The target was 4a-hydroxytetrahydrobiopterin dehydratase from Sphingomonas.

Target sequence: MDIPDGWAASADGKAIDKSFAFADFSEAFGFLTRVAMHAEKIDHHPEFTSVWNKVDFRLTSHDASGVTDRDAALARAIDKLAGQ

Starting nanobody, numbered sequentially along the chain: EVQLQESGGGLVQAGGSLRLSCAASGRTSDILRMGWFRQAPGKEREFVAEITWGGYRKYYADSVKGRFTISRDNAKNTVYLQMNSLKPEDTAVYYCAAKGWFSREYDYWGQGTQVTVSS

Modelled complex:
Amino acid sequence: MDIPDGWAASADGKAIDKSFAFADFSEAFGFLTRVAMHAEKIDHHPEFTSVWNKVDFRLTSHDASGVTDRDAALARAIDKLAGQ
Amino acid sequence: EVQLQESGGGLVQAGGSLRLSCAASGRTSDILRMGWFRQAPGKEREFVAEITWGGYRKYYADSVKGRFTISRDNAKNTVYLQMNSLKPEDTAVYYCAAKGWFSREYDYWGQGTQVTVSS
Repeated sequence: MDIPDGWAASADGKAIDKSFAFADFSEAFGFLTRVAMHAEKIDHHPEFTSVWNKVDFRLTSHDASGVTDRDAALARAIDKLAGQ
Repeated sequence: EVQLQESGGGLVQAGGSLRLSCAASGRTSDILRMGWFRQAPGKEREFVAEITWGGYRKYYADSVKGRFTISRDNAKNTVYLQMNSLKPEDTAVYYCAAKGWFSREYDYWGQGTQVTVSS
């Protein structure tokens, strides 16, 4: 399993997480909306915290009680959407 | 900076209960997550529980699920660990910790509070 740069193992070892920052709430929410649409398309959804211009994601596969290739794929998609 | 102060440790008999508190002060707006870790003599520090900003998501080590509950008092910037059905193997120094936004790991640590569970 190939975890993208910048994602870190959660404290319980069952997830990976990463924080992102944007210019303001509008940019952060727009980004989160695009992540949500992608997550729905692939039927794999993140946990997230959104406060003002910052978003933190926690990715895990509940049925596996840990991180799978689905989480790594979603992590890569999130990174691409943040770069656009 | 963020300062963390634990309280509530002590001696308790197996099967008993204890409630730990962790008060956060300083630049608390930097905090994304707060958690509890523990370290028994001669062992590595291990994760116990974590709560996110807002208090909606909580995570537990498998060894404590169903027995321990993490919670947060938003008005007091205080996180609690309710420990029920305590076992001798729960004996450890318990540390409160906080993870800031964009950090790869927990950056802020309290001094620890001793919990001793006797049989």

All structures and binding outcomes here were computed predictions, not measurements.

The first step made the change Tyr56Gly in the binder's CDR2, where the tyrosine had no lasting contact with the target. Swapped into the starting design, it boosted predicted binding, and the variant became the running best. Gly56 made no lasting contact either, but binder Arg33 and Glu50 gained salt bridges to target Asp17 and Arg58, respectively, while binder Trp53 left target Val51. The benefit was probably indirect, with a more flexible loop letting the interface resettle.

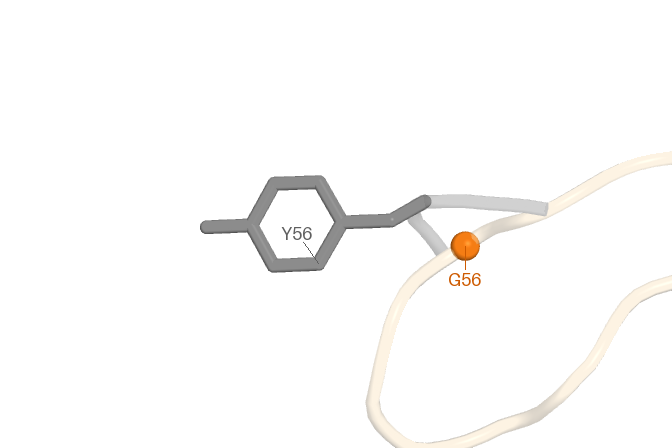
Tyr56Gly, with no target residue near enough to draw; close-ups show the old side chain in gray, the new in orange and target residues in blue. In every panel, a dashed line is a polar contact in that particular model; the text goes by what most predictions agree on, which may be fewer bonds.

Step 2 combined Arg33Leu, Lys99His and Phe102Tyr. Arg33 in CDR1 had formed salt bridges with target Asp17 and Asp56. In CDR3, Lys99 had also paired with Asp17, while Phe102 lay against target Ser19, Phe20, Ala21 and Lys54, its backbone hydrogen-bonded to Ser19. Applied together, the changes yielded a much looser predicted binder. The salt bridges disappeared and Tyr102 lost Phe20, suggesting a cost in both charge pairing and ring fit.

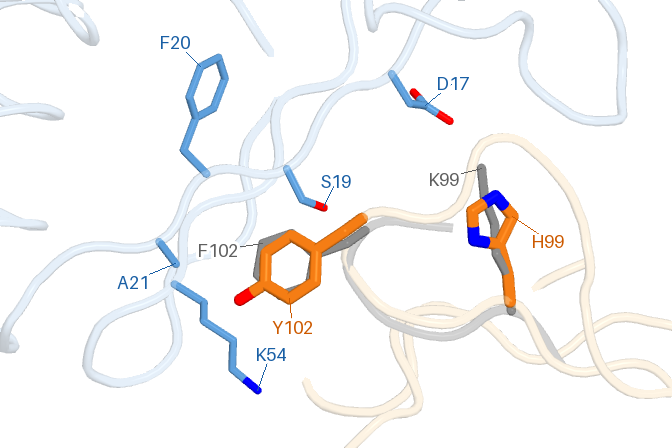
Phe102Tyr and Lys99His with target Asp17, Ser19, Phe20, Ala21 and Lys54.

Step 3 joined Phe102Tyr to Leu32Val and Arg104Gln. Leu32 had rested on target Thr49 and Asp56, while Arg104 touched target Ala8 and hydrogen-bonded to the Trp7 backbone. In simulations, the variant bound far less favorably than the running best. Val32 kept only Asp56, Gln104 moved to target Gly6, and Tyr102 lost both Ser19 and Phe20. Loosening of CDR3 may have contributed.

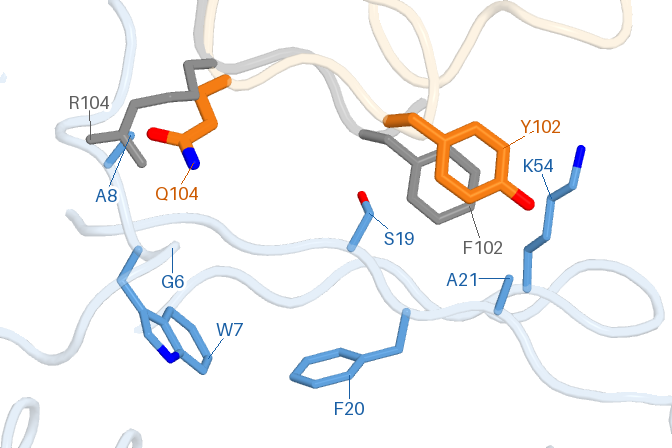
Phe102Tyr and Arg104Gln with target Gly6 to Ala8, Ser19 to Ala21 and Lys54.

Step 4 introduced Gly54Ile in CDR2 and Gly100Leu and Arg104Ala in CDR3. Only Arg104 had engaged the target steadily, at Trp7 and Ala8. The changes improved predicted binding and were carried forward. Ile54 reached target Val51, Leu100 made no stable contact, and Ala104 merely grazed Ala8. The new hydrophobic contact was a plausible source of the gain, although none of the changes was tested alone.

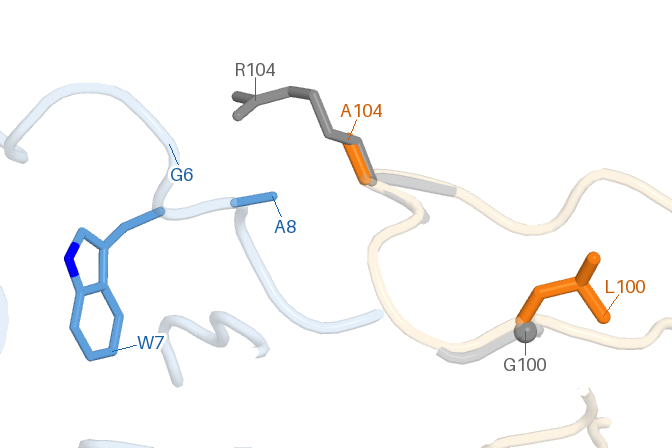
Arg104Ala and Gly100Leu with target Gly6, Trp7 and Ala8.

Step 5 tested Arg57Ala, Lys99Leu and Asp107Gly. Arg57 had paired with target Glu47 and Lys99 with target Asp17, whereas Asp107 had no regular target partner. The resulting binder was predicted to be about equivalent to the running best, which was retained. Both salt bridges were lost, with Ala57 only brushing Glu47. These pairs may have added little, or removing Asp107 may have offset their loss.

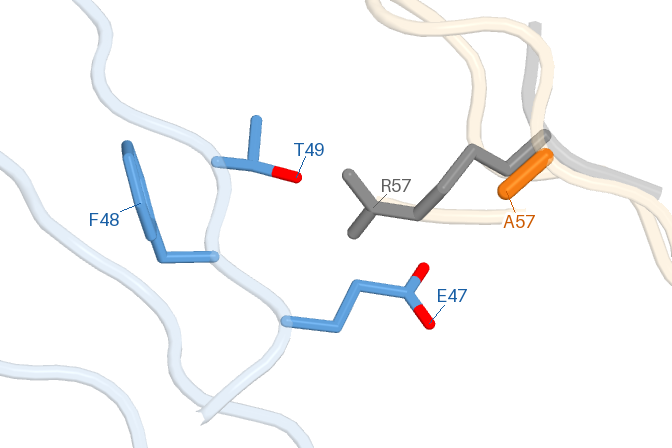
Arg57Ala with target Glu47, Phe48 and Thr49.

Step 6 comprised Leu32Val, Glu50Asp and Tyr59Asp. Leu32 had touched target Asp56; in CDR2, Glu50 had paired with target Arg58, and Tyr59 had leaned on that arginine while hydrogen-bonding to target Glu47. The modelled variant bound much less favorably. Val32 and Asp50 kept their partners, and Asp59 formed a salt bridge with Arg58 but sat near Glu47, where repulsion between carboxylates could explain part of the loss.

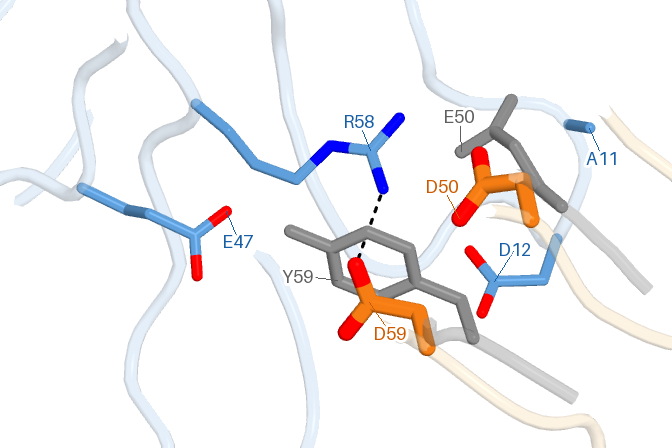
Tyr59Asp and Glu50Asp with target Ala11, Asp12, Glu47 and Arg58.

Step 7 made Leu32Arg, Arg33Thr and Ile54Met. On the target, Leu32 had contacted Asp56, Ile54 had contacted Val51, and Arg33 had bridged Asp17 and Asp56 while lying against Arg58. The changes severely impaired predicted binding. Met54 kept Val51, and binder Arg32 and Arg57 paired with Asp56, but Thr33 held nothing. Binder Trp101 shifted from target Thr49 to Ser19, Lys99 lost its salt bridge and Phe102 its hydrogen bond. Nearby positive charges apparently could not replace Arg33.

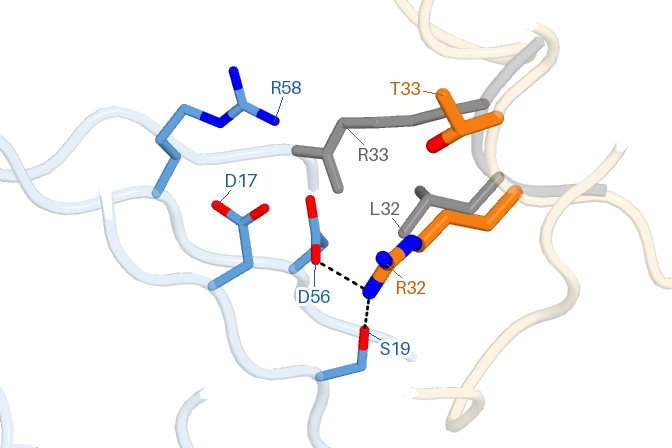
Leu32Arg and Arg33Thr with target Asp17, Ser19, Asp56 and Arg58.

In step 8, Arg33Pro, Tyr59Phe and Phe102Met altered the residues holding the target's aspartate pair, Glu47 and the patch around Phe20, respectively. They yielded a far looser predicted binder. No reliable pose emerged, so new contacts could not be assigned. Chemically, the variant had given up a positive charge, a hydrogen-bonding hydroxyl and an aromatic ring, any of which might have mattered.

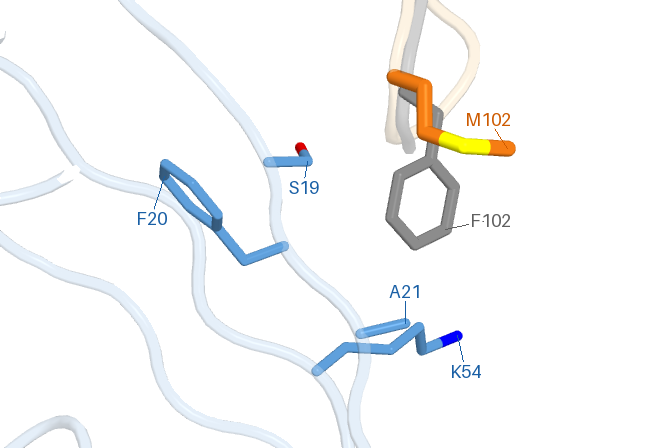
Phe102Met, overlaid on the earlier design's pose, with target Ser19, Phe20, Ala21 and Lys54.

Step 9 applied Arg57Lys alone, at the salt bridge to target Glu47. In simulations, the variant bound about as favorably as the running best and was not adopted. Lys57 kept the charge but scarcely reached Glu47, supporting the inference that this bridge was dispensable.

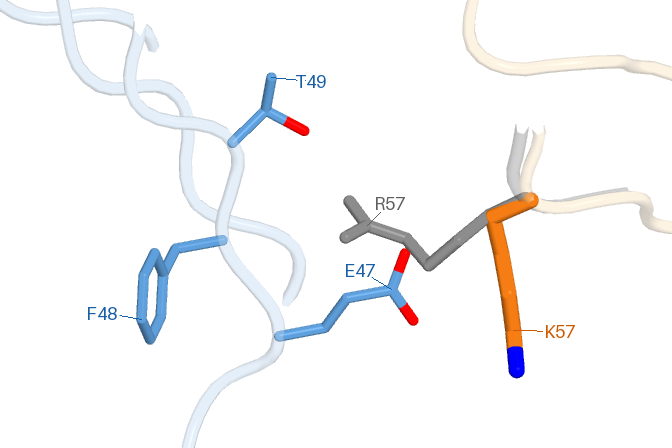
Arg57Lys with target Glu47, Phe48 and Thr49.

Step 10 combined Leu32Ala, Arg33Val and Arg57Asp, whose original residues had together contacted target Asp17, Glu47, Asp56 and Arg58. Swapped into the running best, they sharply reduced predicted binding. The binder could not be placed with confidence. Removing two arginines and adding a carboxylate probably suited the target's acidic groups poorly.

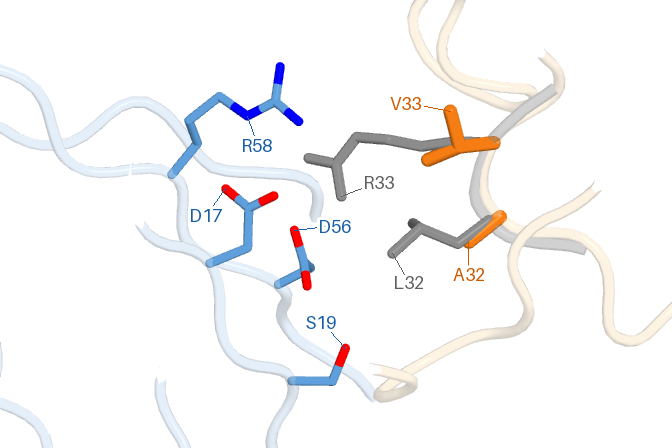
Arg33Val and Leu32Ala, overlaid on the earlier design's pose, with target Asp17, Ser19, Asp56 and Arg58.

Step 11 introduced Thr52Val and Arg57Tyr in CDR2 and Ser103Ala in CDR3. Thr52 had grazed target Thr49, Arg57 had paired with target Glu47, and Ser103 had no persistent contact. The changes yielded a tighter predicted binder, which became the running best. Val52 and Tyr57 touched those same partners only lightly and Ala103 stayed free, while binder Tyr106 regained a contact with target Ala11. The contacts of the changed residues did not themselves explain the gain.

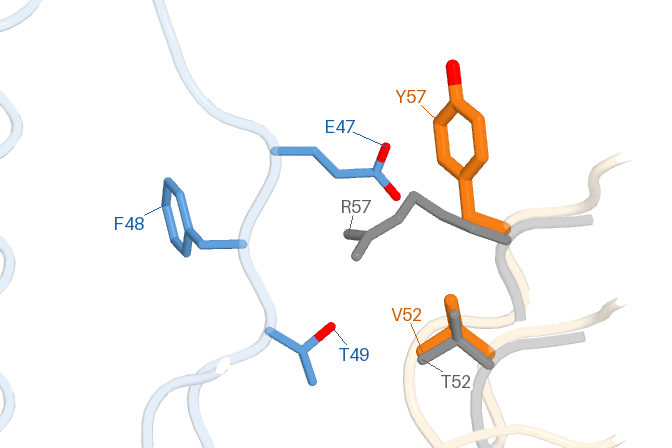
Arg57Tyr and Thr52Val with target Glu47, Phe48 and Thr49.

Step 12 tested Arg33His, Tyr59Val and Phe102Leu. Arg33 now bridged target Asp56, Tyr59 held target Glu47 and Arg58, and Phe102 covered its usual patch. The modelled variant bound far less favorably. His33 made only glancing contacts, Val59 turned to target Asp12, and Leu102 lost target Lys54. Binder Trp101 gained target Ser19, while Tyr106 left target Ala11. The smaller side chains seemed unable to span the original interactions.

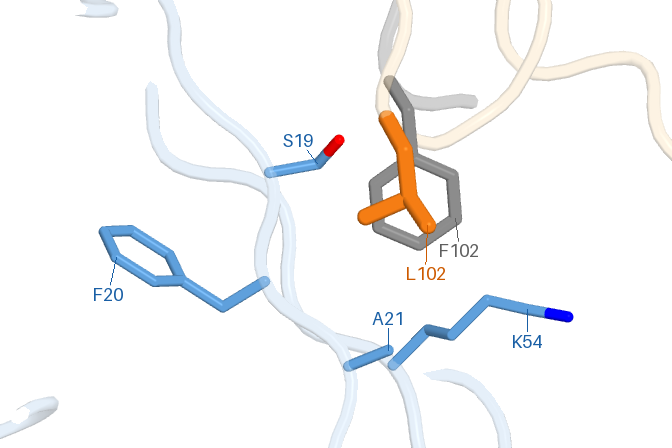
Phe102Leu with target Ser19, Phe20, Ala21 and Lys54.

Step 13 altered CDR3 through Trp101Tyr, Phe102Arg and Ala104Lys. Trp101 had lain across target Thr49, Val51, Lys54, Val55 and Asp56, beside the Phe102 site, while Ala104 skimmed target Ala8 and Ala9. The changes greatly impaired predicted binding and left no dependable pose. Reduced aromatic surface and added positive charge near target Lys54 were both possible causes.

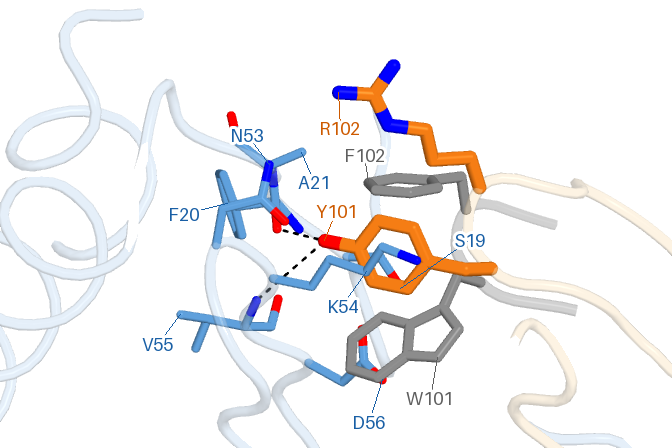
Trp101Tyr and Phe102Arg, overlaid on the earlier design's pose, with target Ser19 to Ala21 and Asn53 to Asp56.

Step 14 made Ile54Leu, Tyr57Ser and Phe102Gly. Ile54 had rested on target Val51, Tyr57 had brushed target Glu47, and Phe102 had covered target Ser19 to Ala21 and Lys54. The result was a looser predicted binder. Leu54 and Ser57 preserved their contacts, but Gly102 hardly met Ser19 and binder Tyr106 lost target Ala11. The missing phenyl ring was the likeliest cause.

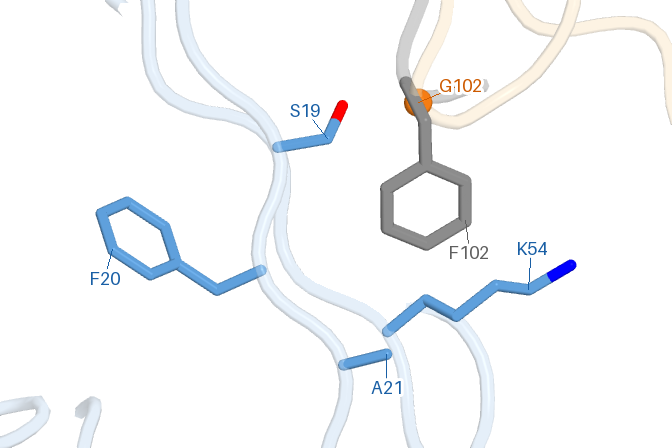
Phe102Gly with target Ser19, Phe20, Ala21 and Lys54.

Step 15 replaced that same ring through Phe102Ile alone. In simulations, the variant bound far less favorably than the running best. Ile102 still touched target Ser19 and Phe20 but lost Ala21, Lys54 and the backbone hydrogen bond, and binder Tyr106 again left target Ala11. Hydrophobicity alone appeared insufficient. Branching next to the backbone may have disturbed the hydrogen bond, which could explain a larger loss than in the glycine-containing variant.

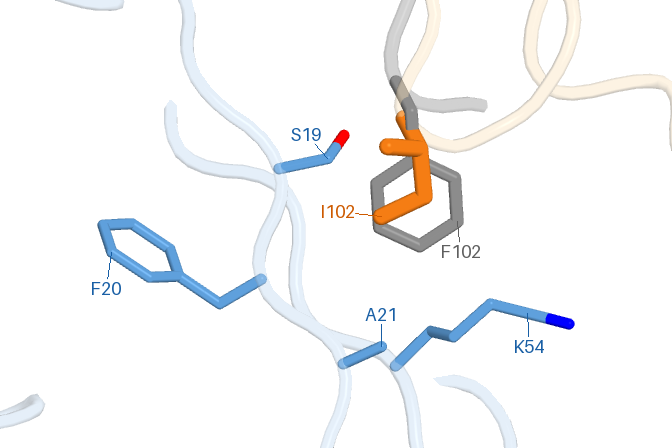
Phe102Ile with target Ser19, Phe20, Ala21 and Lys54.

Step 16 joined Phe102Gly to Lys58Thr and Leu100Glu, two changes at binder positions without sustained target contact. Together they impaired predicted binding. Thr58 and Glu100 remained unengaged, while Gly102 kept the backbone hydrogen bond to target Ser19 but none of the ring's packing. The hydrogen bond by itself was apparently not enough.

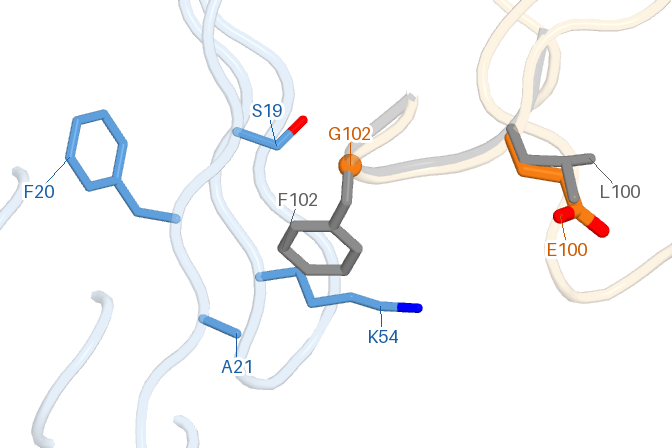
Phe102Gly and Leu100Glu with target Ser19, Phe20, Ala21 and Lys54.

Step 17 isolated Tyr59Asp, removing the ring that lay on target Arg58 and the hydrogen bond to target Glu47. It yielded a looser predicted binder. Asp59 again paired with Arg58 close to Glu47, and the new salt bridge seemingly failed to repay the lost contacts and likely repulsion. The loss was milder than in step 6, hinting that the other changes there also hurt, although the parent designs differed.

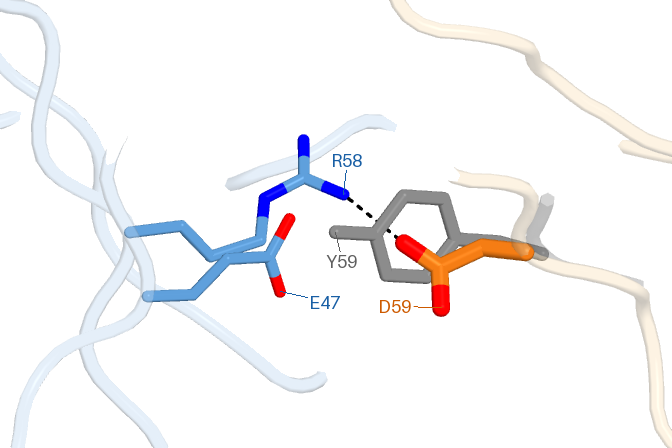
Tyr59Asp with target Glu47 and Arg58.

Step 18 combined Leu32Trp, Arg33Tyr and Tyr59Phe. Leu32 and Arg33 had both engaged target Asp56, and Tyr59 had held target Glu47 and Arg58. The modelled variant bound much less favorably, and its position on the target was uncertain. Two bulky rings may have crowded CDR1, in addition to the loss of the arginine's charge and the Tyr59 hydroxyl.

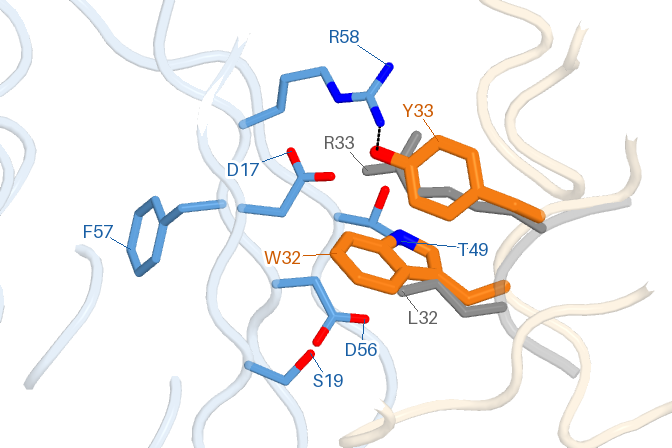
Leu32Trp and Arg33Tyr, overlaid on the earlier design's pose, with target Asp17, Ser19, Thr49 and Asp56 to Arg58.

Step 19 tested Tyr57Met, Tyr59Asn and Phe102Tyr. Tyr57 had grazed target Glu47, Tyr59 had engaged Glu47 and Arg58, and Phe102 had covered the patch around target Phe20. The changes weakened predicted binding. Met57 settled against Glu47, but Asn59 hydrogen-bonded to target Asp12 instead of its former partners. Tyr102 lost Phe20, as it had both times before, suggesting that the added hydroxyl displaced the ring.

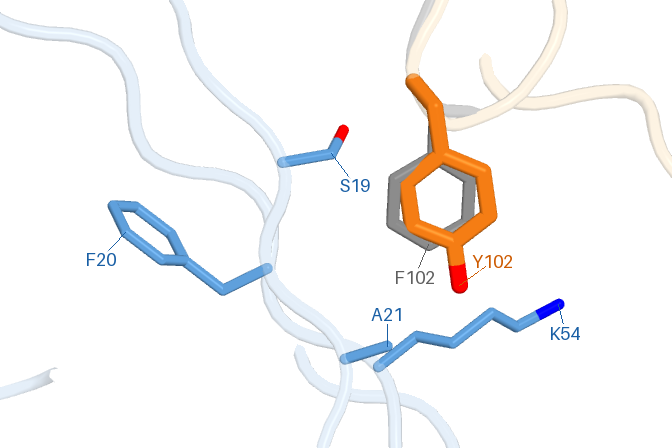
Phe102Tyr with target Ser19, Phe20, Ala21 and Lys54.

The best design overall came from step 11 and carried Thr52Val, Gly54Ile, Tyr56Gly, Arg57Tyr, Gly100Leu, Ser103Ala and Arg104Ala. It was predicted to bind far better than the starting nanobody, with a confidently modelled interface.

Final sequence: EVQLQESGGGLVQAGGSLRLSCAASGRTSDILRMGWFRQAPGKEREFVAEIVWIGGYKYYADSVKGRFTISRDNAKNTVYLQMNSLKPEDTAVYYCAAKLWFAAEYDYWGQGTQVTVSS

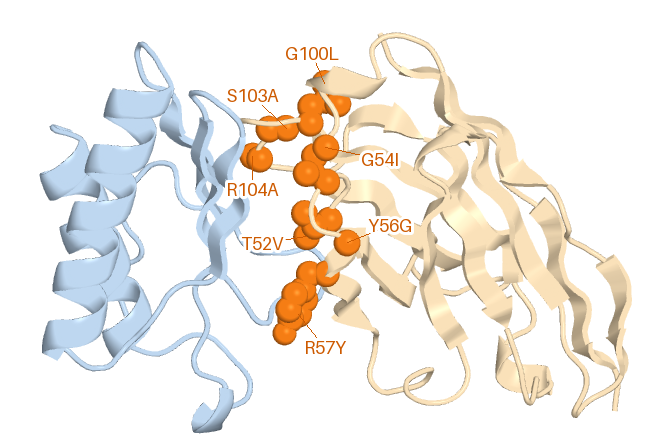
The whole final complex, with the target in pale blue, the binder in pale orange and side chains that differ from the start as orange spheres.

The predictions favored a binder that laid two CDR3 aromatics across the target's strands: Phe102 on Ser19 to Ala21 and Lys54, and Trp101 on the surface around Val51 and Asp56. They also favored Arg33 paired with target Asp56, Leu32 beside it, and Tyr59 spanning target Glu47 and Arg58. Single changes supported Phe102 and Tyr59, whereas the evidence for the others came from combinations, including a large loss in every variant lacking Arg33. Around this core, binder Glu50, Asp62 and Lys99 paired with target Arg58, Lys14 and Asp17, respectively, and binder Phe37, Phe47 and Tyr106 gathered around target Ala11.

Predicted gains came with glycine at binder position 56 and, within combinations, with a hydrophobic residue at 54 facing target Val51 and a small one at 104. Position 57 did not need a positive charge. The predictions argued against replacing Arg33, bringing a carboxylate close to target Glu47, or exchanging Phe102, even for another hydrophobic side chain.